User: The target is transcription elongation factor GreA from Bacillota.

Target sequence: MADEVLLTQEGYDKLEAERDELVSVRRKEVSERLKEAISYGDLSENAEYDAAKNEQAELEERIHKLETMMRNATIVNEKDVKGDKVNVGLKVKVKDMDSKKSKEFIIVGSNESDPFSDPAKISNTSPVGRSLLGKKKGDKVEITVPDKILRYKIESISKAE

Starting binder: MFLSEEEYKEILEKELLKLYKELKSQGIPEKKQFKIMKKVVEKSGYSDFLMERLKAIFFYLNP

Predicted complex (target, then binder):
Amino acid sequence: MADEVLLTQEGYDKLEAERDELVSVRRKEVSERLKEAISYGDLSENAEYDAAKNEQAELEERIHKLETMMRNATIVNEKDVKGDKVNVGLKVKVKDMDSKKSKEFIIVGSNESDPFSDPAKISNTSPVGRSLLGKKKGDKVEITVPDKILRYKIESISKAE
Amino acid sequence: MFLSEEEYKEILEKELLKLYKELKSQGIPEKKQFKIMKKVVEKSGYSDFLMERLKAIFFYLNP
């Protein structure tokens, strides 16, 4: 099933820290808001109660997702990752064969992605990320994205530092 | 407080991600999600900037 999550140790630690904060801090905050909202007396038309209930539901769903991800995590040890194949935790330089420009990516787990950073931190399950996984320097990769086919050639693979 | 151009662009990035998450939660096929968002971006101020951000979302994030 698509429950397996590939993470670096740093990525796992970030999930754990978020889960711990949600459990230890946010649950208490949301519970106090619910208690306060109930004191108004008329729950059927209480916008504050409805907002607090929605926040509680979102919080519990987020905690459940984090716990499921941690349970299903497979930790990729950056120390044991060989630099000759693209893998999570590595930086990859590619040449766009159409534009002739080079781009750099850092391959990360889906909870660690930041598509707007430089170099972009791309998800290992994204169109570009999953197509680059396992490839070597010199490999040419064609990637289908919503409005075109990208053509990249891998120029180098290095530590993301 | 007065927003810098960079601060305003960060707000636009967040709104674009918010729209993406909304369309994804509705079960809309990825190709149609892109088409819808492209129309929104093309009508905005900063369309060149947001177009690059739109591509990053669909190329680099988990679909």
């Amino acid at each position: 099933m698509a429950d397996e999550v590939l993470l670096t140790q740093e990525g796992y630690d970030k999930l754990e820290a978020e889960r711990d904060e949600l459990v230890s801090v946010r649950r208490k905050e949301v519970s106090e808001r619910l208690k306060e909202a109930i004191s108004y007396g008329d729950l059927s038309e209480n916008a504050e109660y409805d907002a607090a209930k929605n926040e509680q539901a979102e919080l519990e769903e987020r905690i459940h997702k984090l716990e499921t991800m941690m349970r299903n995590a497979t930790i990729v040890n950056e120390k044991d990752v060989k630099g000759d194949k693209v893998n999570v935790g590595l930086k990859v330089k590619v040449k766009d064969m159409d534009s002739k420009k080079s781009k750099e990516f850092i391959i990360v787990g889906s909870n660690e992605s930041d598509p707007f950073s430089d170099p972009a931190k791309i998800s290992n399950t994204s169109p570009v990320g999953r197509s680059l996984l396992g490839k070597k320097k010199g490999d040419k990769v064609e990637i289908t994205v919503p409005d075109k086919i990208l053509r990249y050639k891998i120029e180098s693979i290095s530590k993301a530092e | 407080m007065f927003l810098s151009e960079e601060e305003y662009k960060e707000i636009l990035e967040k709104e674009l991600l918010k729209l993406y998450k909304e369309l994804k939660s509705q079960g809309i096929p990825e190709k149609k999600q892109f088409k819808i968002m492209k129309k929104v971006v093309e009508k905005s101020g900063y369309s060149d900037f947001l177009m690059e951000r739109l591509k990053a979302i669909f190329f680099y994030l988990n679909p």

All structures and binding changes here are computed, not measured in the lab.

Consider Y60->L in the binder. Does it raise, lower, or preserve predicted binding?

Reply: It lowers it. Y60, on the binder's third helix, packs against target F105, P115, A120, I122 and V128, while its backbone hydrogen-bonds to S123 and S126. The mutant has no reliable docked position, perhaps because leucine cannot fill the space the tyrosine ring occupies. The starting sequence remains the working design.

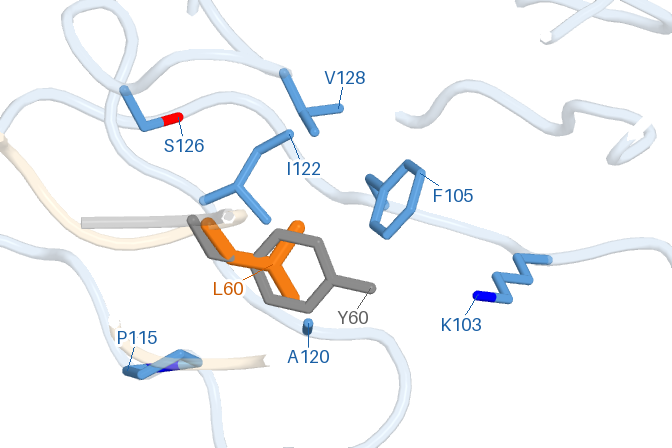
Y60->L near target F105, P115, I122 and V128, with the old side chain gray, the new one orange and target residues blue. In every panel, a dashed line is a polar contact in that particular model; the text follows the consensus of the predictions, so the two can differ.

User: In the model, does R53->W + F59->Y + L61->E tighten or loosen the complex?

Reply: It loosens the modelled complex greatly. Binder R53 rests on target F116, F59 on V145 and L150, and L61 on P115. No convincing placement survives, and the loss cannot be assigned to any one mutation.

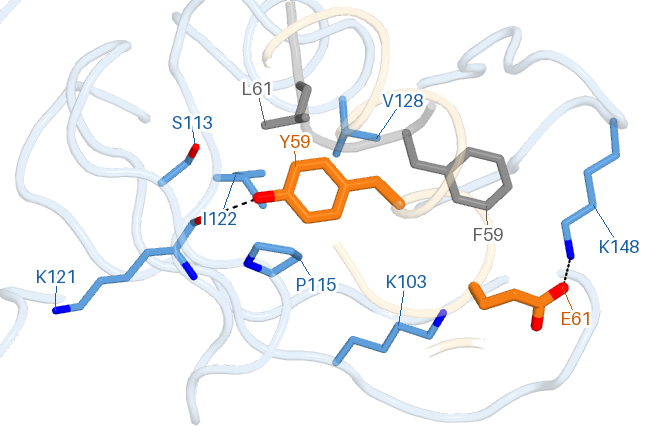
F59->Y + L61->E near target K103, P115, V128 and K148.

User: Would N62->P be a step backward?

Reply: No, it is a predicted step forward. In the binder's C-terminal loop, N62 hydrogen-bonds to target T125, whereas proline packs against S110 and S123. Its ring may also stiffen the tail in a useful shape. This mutant becomes the working design.

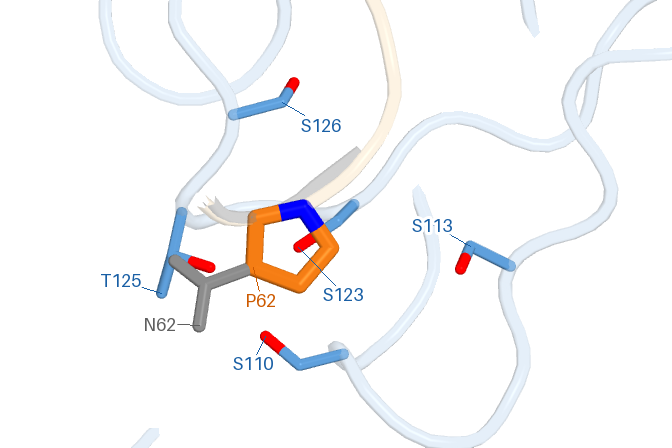
N62->P near target S110, S123 and T125.

User: If F58->L went in, would the complex be more or less stable?

Reply: Less stable, by prediction. F58, on the third helix, lies against target P146, while leucine only grazes P127. Aromatic faces pack well on proline rings, which probably explains the loss. F58 stays.

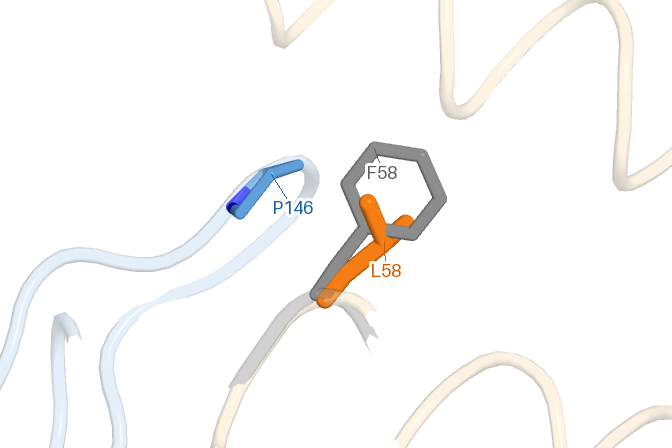
F58->L beside target P146.

User: Consider A56->R + Y60->I + P63->T. What happens to binding?

Reply: Predicted binding falls sharply. Binder A56 sits against target P115 and F116, Y60 fills its hydrophobic site, and P63 brushes T125 and S126. The mutant finds no dependable fit. Losing tyrosine is a plausible cause, though the other mutations may contribute.

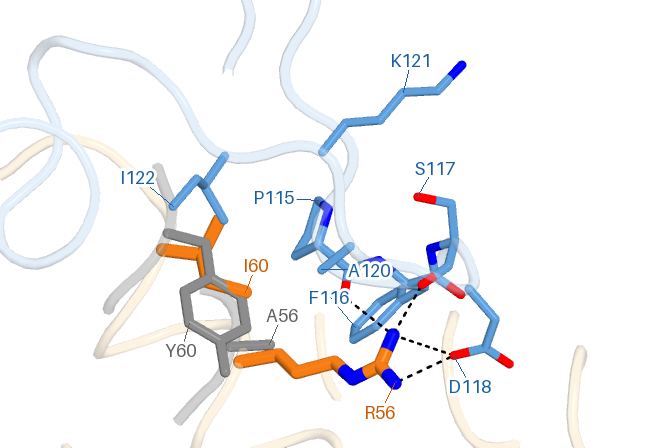
Y60->I + A56->R near target P115, F116, A120 and I122.

User: Does E13->S + R53->F + Y60->M tighten or loosen the complex?

Reply: The modelled complex is much looser, with no trustworthy arrangement. Binder E13, on the first helix, and R53, on the third, both pack on target F116. Flexible methionine may be a poor substitute for the Y60 ring, but its effect is not isolated.

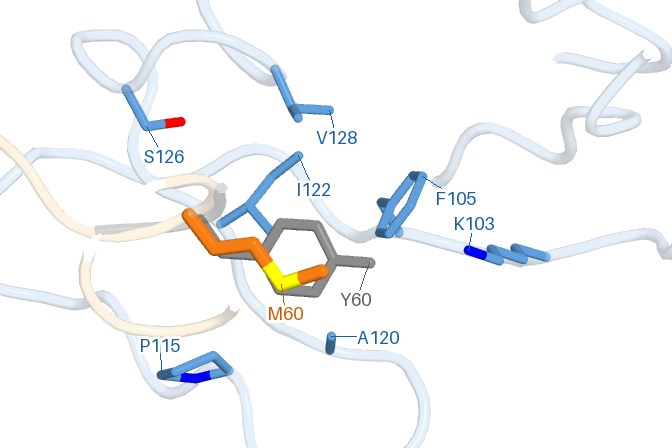
Y60->M near target F105, P115, I122 and V128.

User: Would L17->Y + E30->D + F58->L set the binder back?

Reply: Yes, predicted binding worsens. Binder position 17 loses its hold on target F116, and D30 and L58 only skim P146, where their predecessors packed. The salt bridge from binder K38 to target D147 also goes. New contacts, from binder F59 to target P146 and binder P63 to target T125, apparently do not compensate. F58->L is unfavorable alone, so the other two mutations need not be at fault.

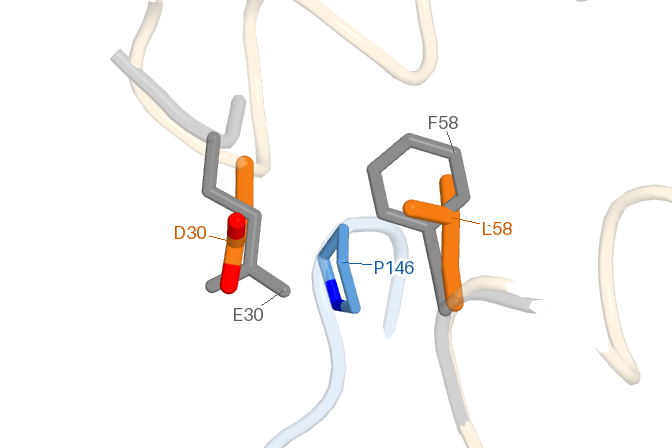
F58->L + E30->D beside target P146.

User: With Y60->H, would the complex be more or less stable?

Reply: Far less stable in the prediction, with no well-defined binding position. Histidine is aromatic but smaller and more polar, so it probably covers the hydrophobic site around target F105, I122 and V128 poorly. The working design still carries only N62->P.

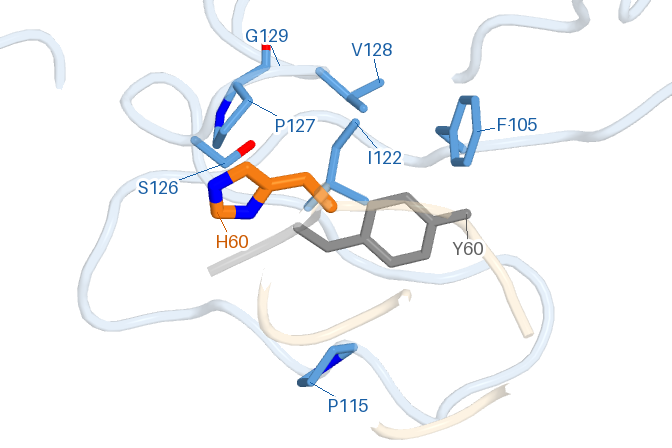
Y60->H, overlaid on the earlier design's pose, near target F105, P115, I122 and V128.

User: Consider A56->E. Does it raise, lower, or preserve binding?

Reply: It lowers predicted binding. Alanine nestles against target P115 and F116, but glutamate keeps only F116, and binder E30 loses target P146. A larger, charged side chain seems ill suited to this close, nonpolar spot. A56 stays.

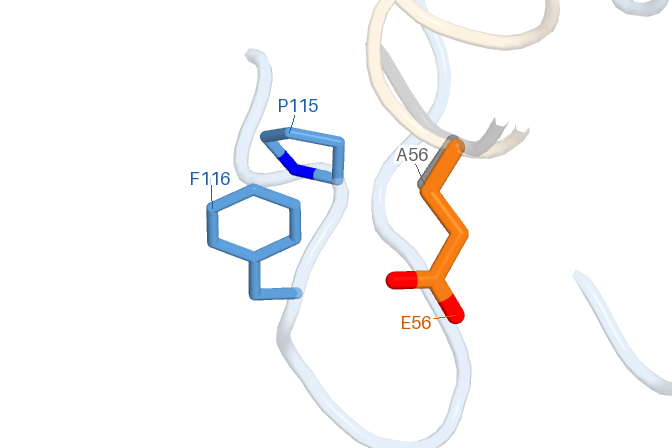
A56->E beside target P115 and F116.

User: In the model, does F59->I tighten or loosen the complex?

Reply: It loosens the modelled complex drastically. Binder F59 packs on target V145 and L150, and its backbone hydrogen-bonds to S126 and V128. Isoleucine gives no credible docking. It is hydrophobic too, so its shorter reach and branching next to the backbone may be the trouble.

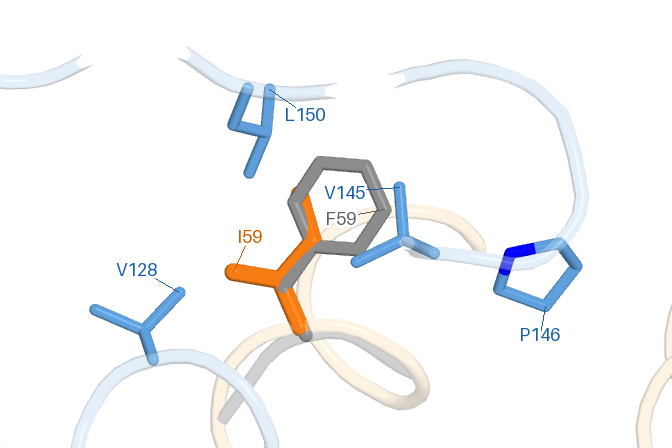
F59->I near target V128, V145 and L150.

User: Would E13->L + K38->Y + Y60->T be a step backward?

Reply: Yes, a large one by prediction, leaving no settled placement. Binder E13 packs on target F116, and K38, on the second helix, pairs with target D147. Tyrosine cannot form that salt bridge, and threonine is much smaller than Y60, but their separate costs are unknown.

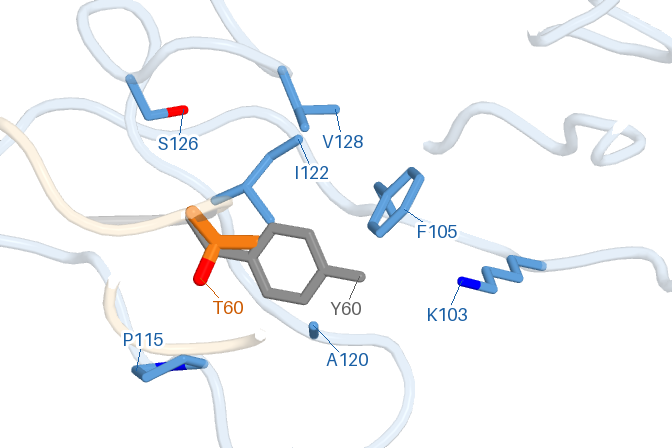
Y60->T near target F105, P115, I122 and V128.

User: If F59->R went in, would the complex be more or less stable?

Reply: About equally stable, as modelled. Arginine keeps both backbone hydrogen bonds and the packing on target V145 and L150, and adds a salt bridge to D147. However, it approaches the target's like-charged K103, while the binder's E30 and K38 lose target P146 and D147 respectively. The gains and losses may cancel, and the working design keeps F59.

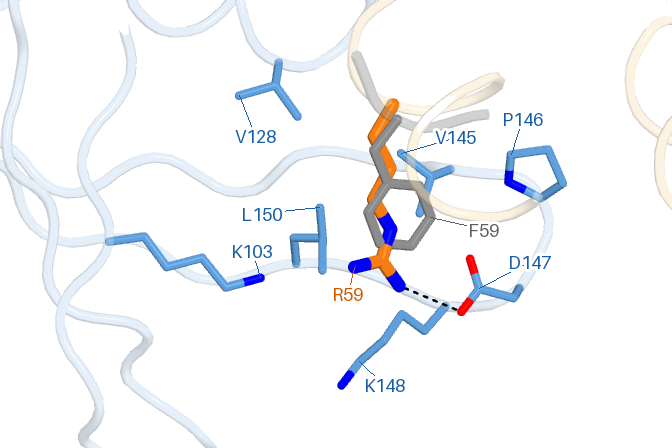
F59->R near target K103, V145, D147 and L150.

User: Consider F59->Y alone. What does it do to binding?

Reply: It raises predicted binding. Tyrosine retains the backbone bonds and the packing on target V145 and L150, and now also packs against and hydrogen-bonds to D147. That seems to outweigh the loss of binder K38's salt bridge. The earlier triple mutant containing Y59 therefore probably suffers from R53->W, L61->E or the combination. Y59 joins P62 in the working design.

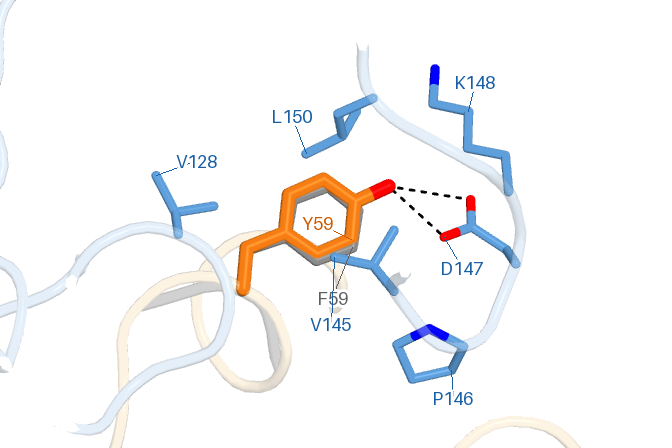
F59->Y near target V145, D147 and L150.

User: Does K31->M tighten or loosen the complex?

Reply: Neither; the modelled complex is about as tight as before. On the binder's second helix, methionine packs on target P146, which lysine only brushes, and binder K55 no longer sits near the like-charged target K148. Both changes look helpful, so the contacts do not explain the flat result. K31 stays.

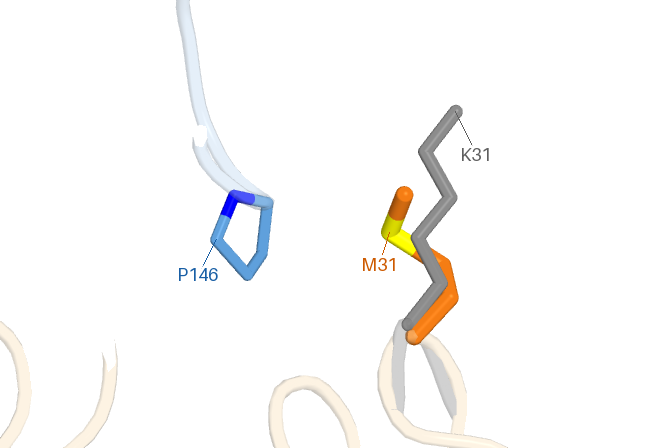
K31->M beside target P146.

User: Would Y59->Q be a step backward?

Reply: Yes, predicted binding weakens. Glutamine keeps the backbone bonds and still touches target V145 and L150, but loses both interactions with D147, and binder A56 slips off target P115. It likely offers too little reach and nonpolar surface, so Y59 stays.

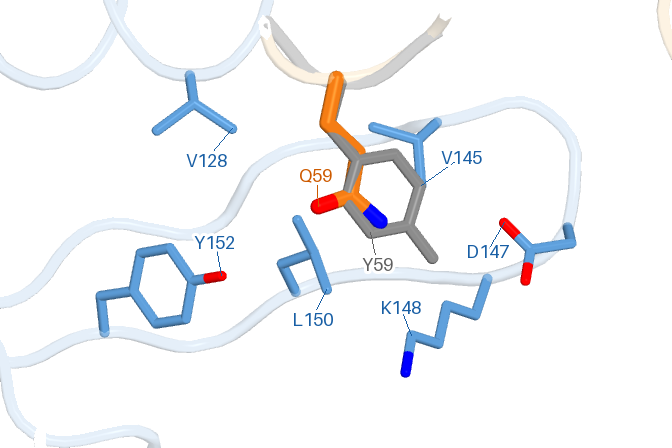
Y59->Q near target V145, D147 and L150.

User: With E13->Q + E30->Y + F34->W, would the complex be more or less stable?

Reply: More stable, according to the prediction. Binder Q13 still packs on target F116. On the second helix, Y30 meets target P146, and W34 meets P146 and D147, as their predecessors do. Binder P63 gains packing on target P127, while binder L17 loses F116. Larger rings may cover P146 better, and removing two negative charges may help near D147, but no single mutation can be credited. All three enter the working design.

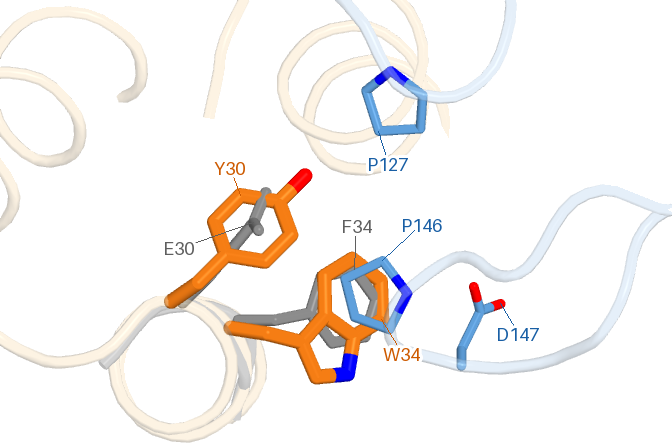
F34->W + E30->Y near target P127, P146 and D147.

User: Which design comes out best overall?

Reply: The one carrying E13->Q + E30->Y + F34->W + F59->Y + N62->P. Its interface is modelled with confidence, and it is predicted to bind far better than the starting binder.

Final sequence: MFLSEEEYKEILQKELLKLYKELKSQGIPYKKQWKIMKKVVEKSGYSDFLMERLKAIFYYLPP

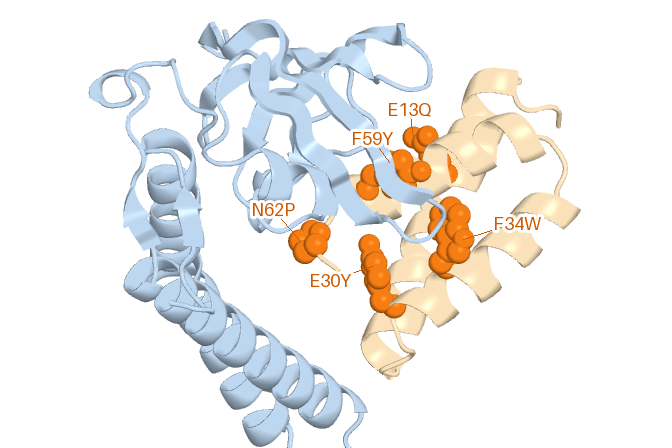
The whole final complex, with the target pale blue, the binder pale orange and side chains that differ from the start as orange spheres.

User: What does this target want from a binder?

Reply: The predictions favor an interface centered on binder positions 59 and 60, with backbone hydrogen bonds to target S123, S126 and V128. Position 60 does best with tyrosine against target F105, P115, A120, I122 and V128; leucine and histidine both fare worse. Position 59 favors a long or aromatic side chain over target V145 and L150, ideally tyrosine, which also hydrogen-bonds to D147. Phenylalanine and arginine are tolerated there, glutamine less so, and isoleucine very poorly.

Around that center, the predictions favor aromatic cover for target P146, from binder F58 and possibly Y30 and W34. They also favor a small alanine at binder position 56 against target P115 and F116, and proline at position 62 beside target S123. Binder Q13, R53 and I57 add packing on target F116, and binder L61 on target P115, though none is tested alone. The changes to avoid are shrinking the rings at 58 and 60, branching next to the backbone at 59, and placing glutamate at 56.